# Side-chain swaps in an antibody against RsmD

The target was the 16S rRNA (guanine(966)-N(2))-methyltransferase RsmD from Nitrospirota.

Target sequence: MRVIAGSHRGRRLSGPQGTALRPTSDKVRGAIFSILGTQVLGSRVLDLYAGTGAVGIEALSRGASAVTFVESDLRTVQLLQKNLRTCQLLDRAQVHAGQAAAFLKRKDCWGGPYDILFADPPYAASDELDVLIHAWRPGLLSEHAAVMIEHDSRIELPASIDHATLVRRYVYGDTTLYLYGVSTSASAAS

Starting antibody Fv, numbered sequentially within VH and VL: VH: QVQLVQSGAEVKKPGASVKVSCKASGYTFANSLINWMRQAPGQGLEWMGWIFSLGGLTTYADKFQGRVTFTLDTSISTAYMELSRLRSDDTAVYYCARAERFLNYYAIAYWGQGTLVTVSS VL: DVVMTQSPLSLPVTLGQPASISCRSSQSLLLSELNNNVHWYLQKPGQSPQLLIYLNSNRFSGVPDRFSGSGSGTDFTLKISRVEAEDVGVYYCMQLGLDPGTFGQGTKLEIK

All structures were modelled, and the effects on binding are predictions that no experiment has tested.

## Round 1

With VH F52M/VL E33N, the modelled interface deteriorated, and the start remained the running best. VH M52 retained the phenylalanine's contact with target L41 but lost G42. VL N33 hydrogen-bonded to target H144, whereas glutamate had bonded to T165 and T184. Either swap could have been responsible.

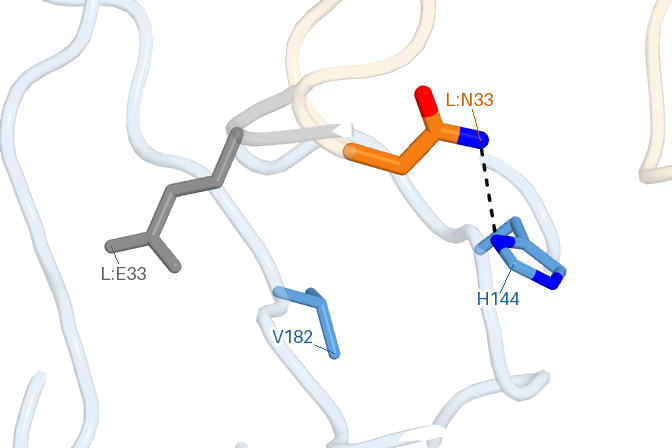
VL E33N near target H144 and V182, with the old binder laid onto the new pose (old side chain gray, new orange, target blue). In every panel, a dashed line is a polar contact in that particular model; a bond that most other predictions lack is treated as absent in the text.

## Round 2

VL L34I was superior by the score and became the running best. Both isomers rested against target T184, so the contacts did not explain the gain.

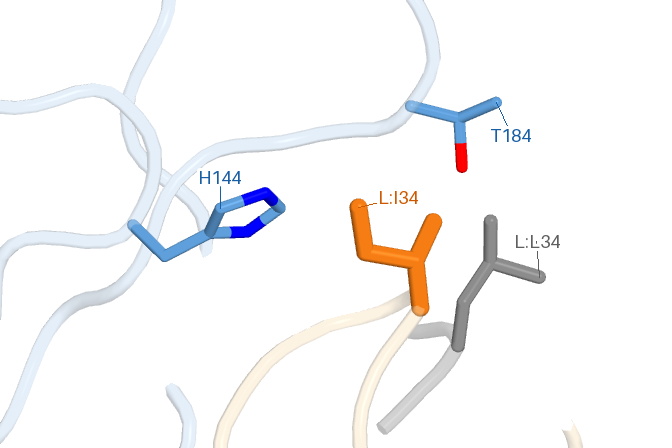
VL L34I beside target H144 and T184.

## Round 3

VH R101H proved far inferior by the score and was dropped. Arginine had formed a salt bridge with target D115 and hydrogen bonds to the backbone of Q39 and L41. The variant could not be placed reliably. Histidine, shorter and mostly neutral, probably could not replace those interactions.

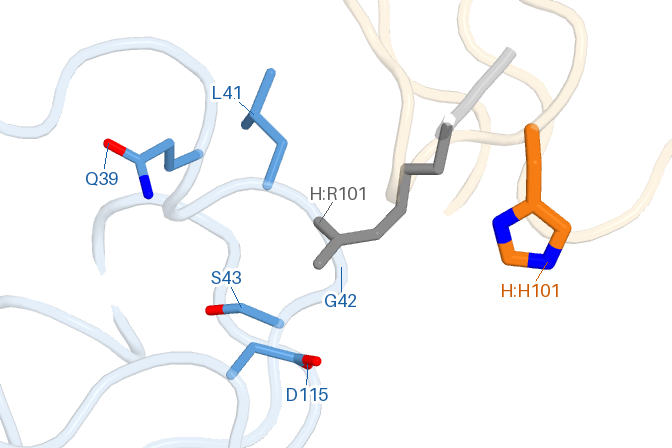
VH R101H laid onto the earlier pose, near target Q39, L41 and D115.

## Round 4

The modelled interface deteriorated under VH L54Q/VH Y106F/VL L96Q, and none was kept. VH F106 still lay against target T38 and L41 but, lacking the hydroxyl, made no bond to the L41 backbone. VH Q54 only grazed target S65 and R92, where leucine had packed, and VL Q96 lost the backbone bond to target T38.

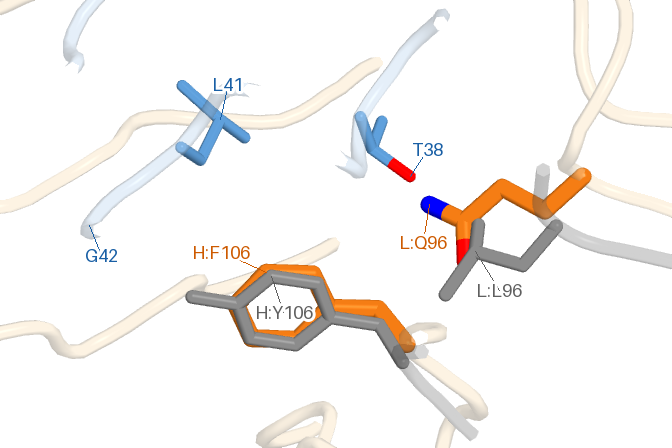
VH Y106F/VL L96Q near target T38, L41 and G42.

## Round 5

VH L33Y/VH R101K/VL G97E was inferior by the score and was set aside. VH Y33 preserved contact with target L41, and VL E97 bonded to T38. However, VH K101 lacked the salt bridge to target D115, and VH W50 lost its packing against T38 and L41. No single cause was isolated.

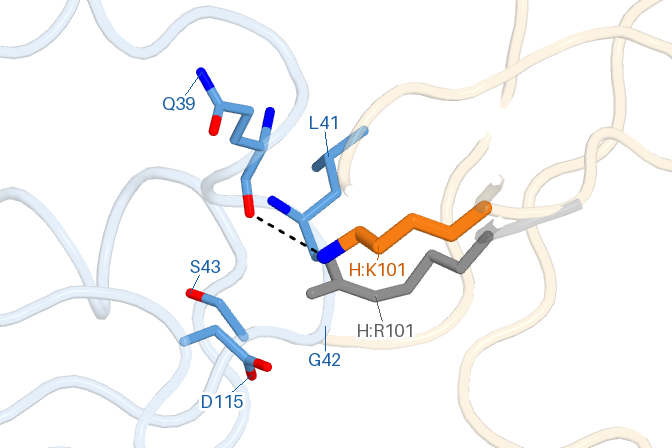
VH R101K near target Q39, L41 and D115.

## Round 6

VL N35L/G97W improved the modelled interface, and both swaps were carried forward. Leucine exchanged a hydrogen bond to target H144 for packing against it. Tryptophan kept glycine's backbone bond to target T38 and added bonds to the backbone of I35 and L36. The indole offers a donor that glycine lacks, although either swap may have produced the gain.

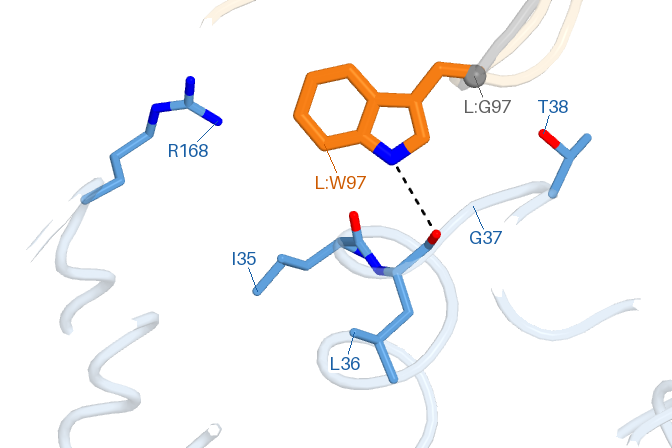
VL G97W beside target I35, L36, G37 and T38.

## Round 7

VL I34S left the score essentially level, so isoleucine stayed. Serine merely brushed target H144 and T184, suggesting that isoleucine's packing against T184 contributed little.

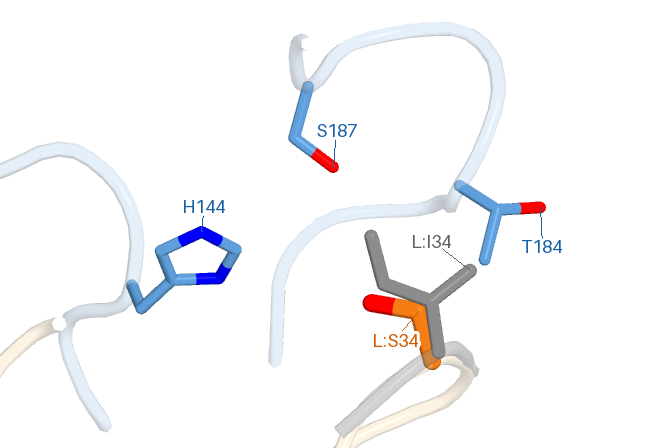
VL I34S near target H144, T184 and S187.

## Round 8

After VH L33R/VL W97H, the modelled interface deteriorated sharply, and the pair was discarded. No dependable pose emerged. Arginine may have put charge where leucine had met the nonpolar target L41, while histidine may have fallen short of the target backbone that tryptophan reached at I35 and L36.

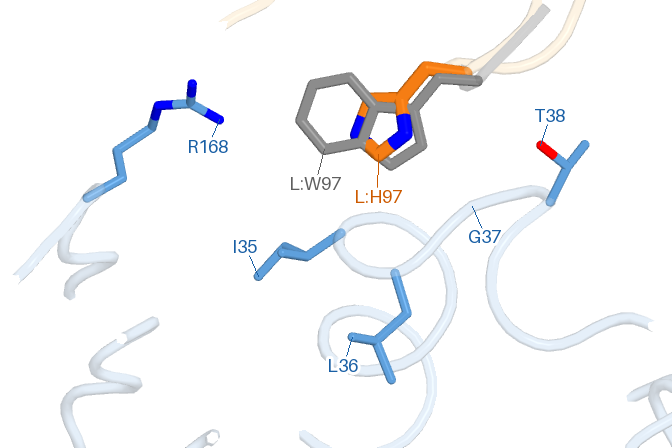
VL W97H laid onto the earlier pose, near target I35, L36 and T38.

## Round 9

VH L103H/VH Y106I/VL L35T was inferior to the running best by the score. VH H103 maintained contact with target H144, but VL T35 scarcely reached it. VH I106 touched target T38 while giving up both packing and hydrogen bonding at L41. The two smaller side chains plausibly covered too little surface.

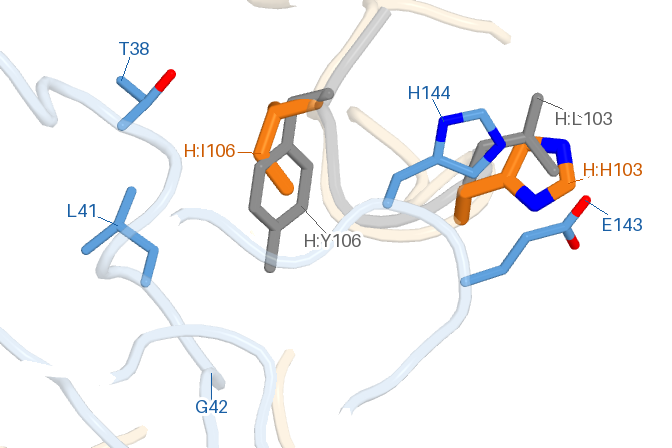
VH Y106I/L103H near target T38, L41 and H144.

## Round 10

By the score, VH L103V/VH Y106D/VL I34H was far inferior and went no further. The replaced residues had contacted target H144, T38 with L41, and T184, respectively, but the new pose was too uncertain to read. A carboxylate beside the hydrophobic target L41 was one likely liability.

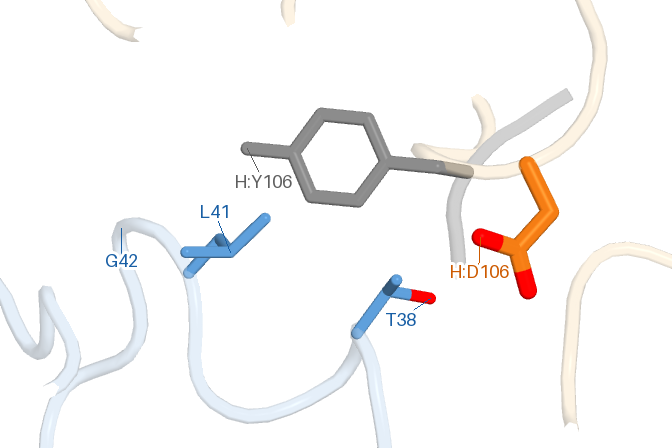
VH Y106D laid onto the earlier pose, near target T38, L41 and G42.

## Round 11

The modelled interface deteriorated severely with VH R101S/L103M/N104H, which was rejected. Previously, VH R101 had paired with target D115, VH L103 had met H144, and VH N104 had bonded to S142. The variant had no reliable placement. As in round 3, losing the long cation may have mattered, though here it was not the only change.

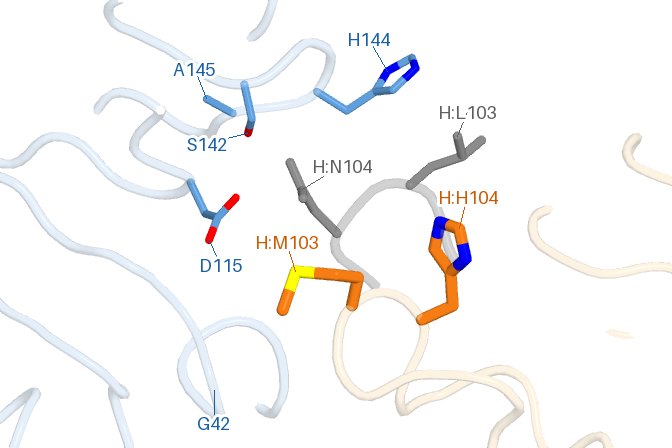
VH N104H/L103M laid onto the earlier pose, near target D115, S142 and H144.

## Round 12

VH F52M/L57Y came out far inferior by the score and was abandoned. Methionine held target L41 but lost G42 and G63, while tyrosine kept target G6 and R62 and traded S7 for L41. Both rounds containing VH F52M fared poorly, hinting that a flat ring suited this glycine-lined surface, though the swap was never tested alone.

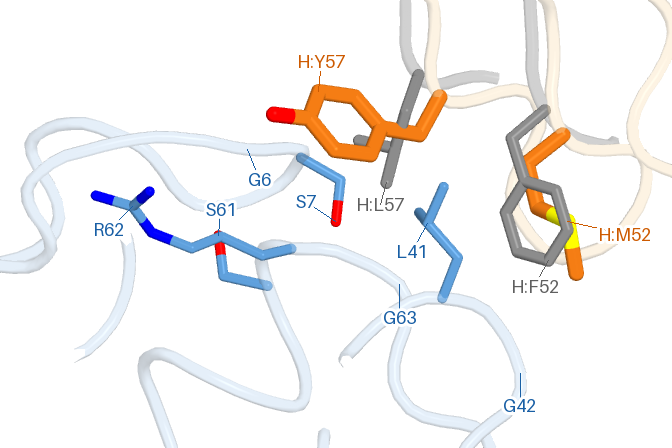
VH L57Y/F52M near target G6, S7, L41, G42, R62 and G63.

## Round 13

With VH N104G/VH Y106W/VL I34S, the modelled interface improved, giving a new running best. Tryptophan retained tyrosine's packing against target T38 and L41 and its bond to the L41 backbone, and added one to the T38 backbone. VH G104 gave up the bond to target S142, and VL S34 made only glancing contacts. Since the serine swap had been neutral in round 7, the VH pair was the likelier source of the gain.

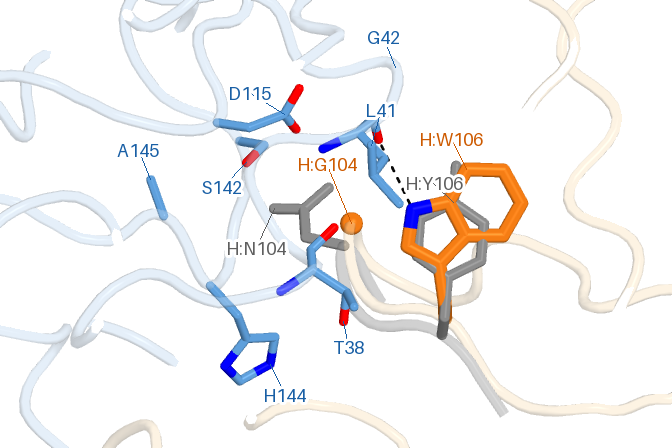
VH Y106W/N104G near target T38, L41, D115 and S142.

## Round 14

VL E33D/W97L made no appreciable difference to the score and was not adopted. Aspartate lost target T165 but bonded to S183, T184 and S185. Leucine gave up target L36 and G37, touched Q39 and preserved the backbone-to-backbone bond with T38. The new contacts may have offset the losses.

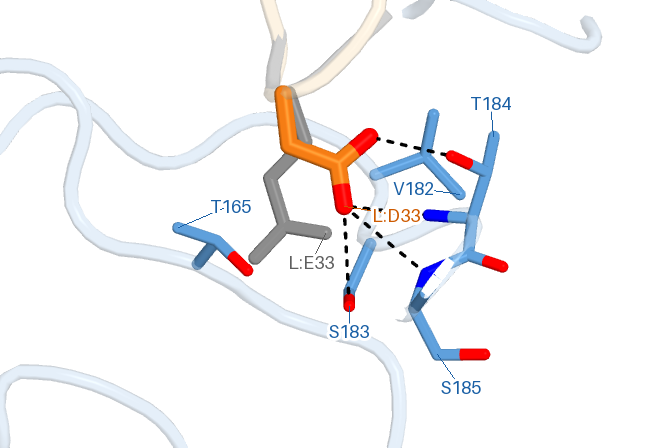
VL E33D near target T165, S183, T184 and S185.

## Round 15

The modelled interface held steady with VL S28P, and serine was retained. Proline, which has no backbone NH, packed against target R168 in place of serine's backbone hydrogen bond, apparently an even exchange.

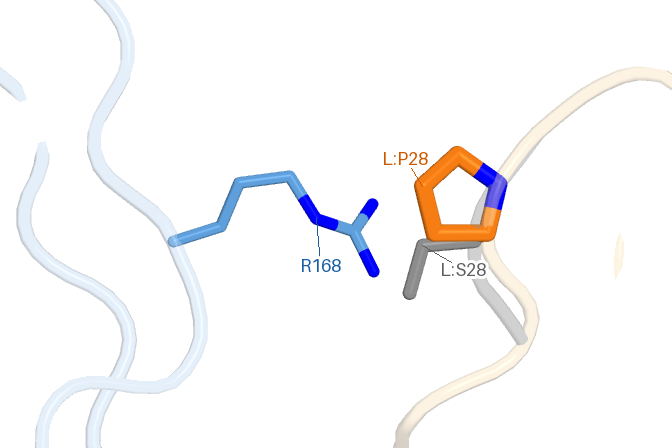
VL S28P beside target R168.

## Round 16

VH R101K/Y105F was comparable by the score, leaving the running best in place. Lysine traded the salt bridge with target D115 for a bond to the G42 backbone. Phenylalanine stayed against target Q39 without tyrosine's bonds to Q39 and H144. Neither the salt bridge nor the hydroxyl appeared essential in this background.

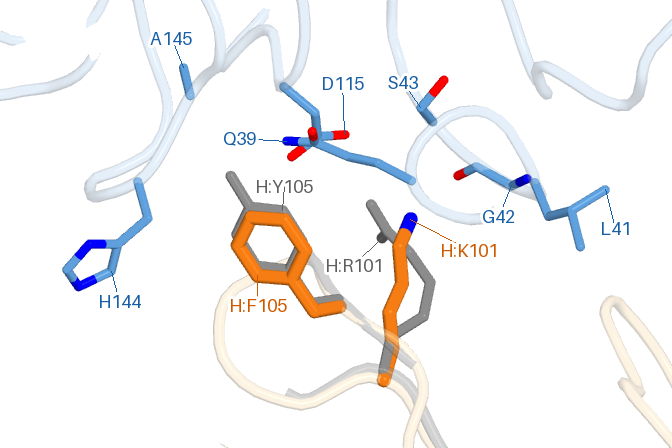
VH R101K/Y105F near target Q39, G42, D115 and H144.

## Round 17

VL E33S scored about the same and was not taken forward. Serine kept the packing and backbone bond at target T184 but lost T165 and S183, suggesting that glutamate's wider network added little net benefit.

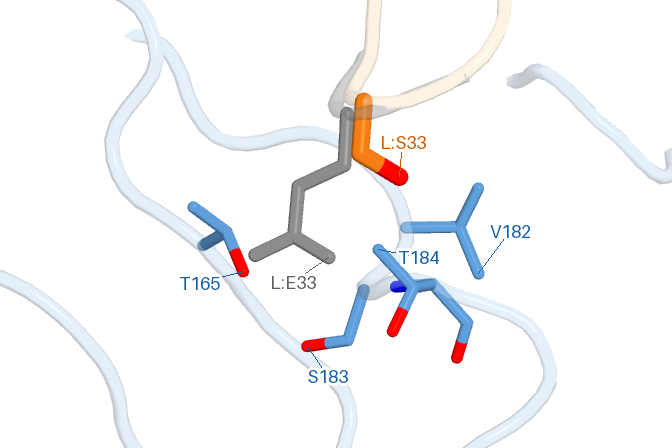
VL E33S near target T165, S183 and T184.

## The overall best design

The design from round 13 was the overall best, far superior to the start by the score and with a confidently predicted interface. It differed from the start by VH N104G/Y106W and VL L34S/N35L/G97W.

Final sequence: VH: QVQLVQSGAEVKKPGASVKVSCKASGYTFANSLINWMRQAPGQGLEWMGWIFSLGGLTTYADKFQGRVTFTLDTSISTAYMELSRLRSDDTAVYYCARAERFLGYWAIAYWGQGTLVTVSS VL: DVVMTQSPLSLPVTLGQPASISCRSSQSLLLSESLNNVHWYLQKPGQSPQLLIYLNSNRFSGVPDRFSGSGSGTDFTLKISRVEAEDVGVYYCMQLWLDPGTFGQGTKLEIK

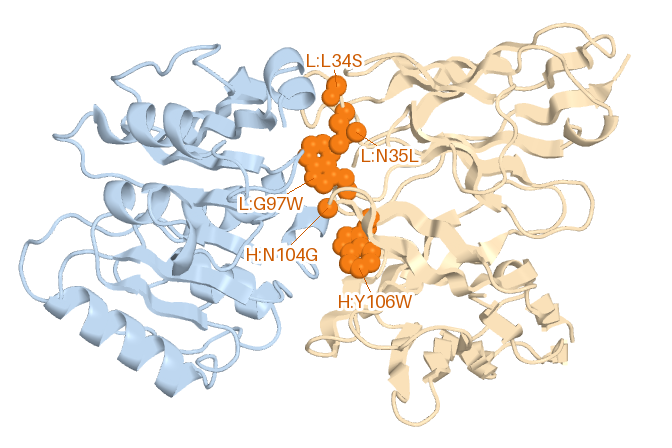
The final complex, with the target pale blue, the binder pale orange and side chains that differ from the start as orange spheres.

## What the predictions favored

The modelled interface centered on target L36 to G42, where the predictions favored large side chains combining packing with hydrogen bonds to the target backbone. Tryptophans at VH 106 and VL 97 fitted this pattern, although each arrived with other swaps and VL 97 also accepted leucine alongside VL E33D. Nonpolar VH L33, W50 and F52 surrounded target L41, while VH L103 and VL L35 covered target H144.

VH 101 appeared to need a long, positive side chain: arginine or, in one background, lysine. VL 28, 33 and 34 tolerated several changes, and VH 104 could be as small as glycine.

The clearest swap to avoid was VH R101H. Evidence from combined swaps also argued against serine at VH 101, charge at VH 33 or 106, methionine at VH 52 (especially with tyrosine at VH 57), and any side chain at VH 106 unable both to cover target L41 and to bond to its backbone.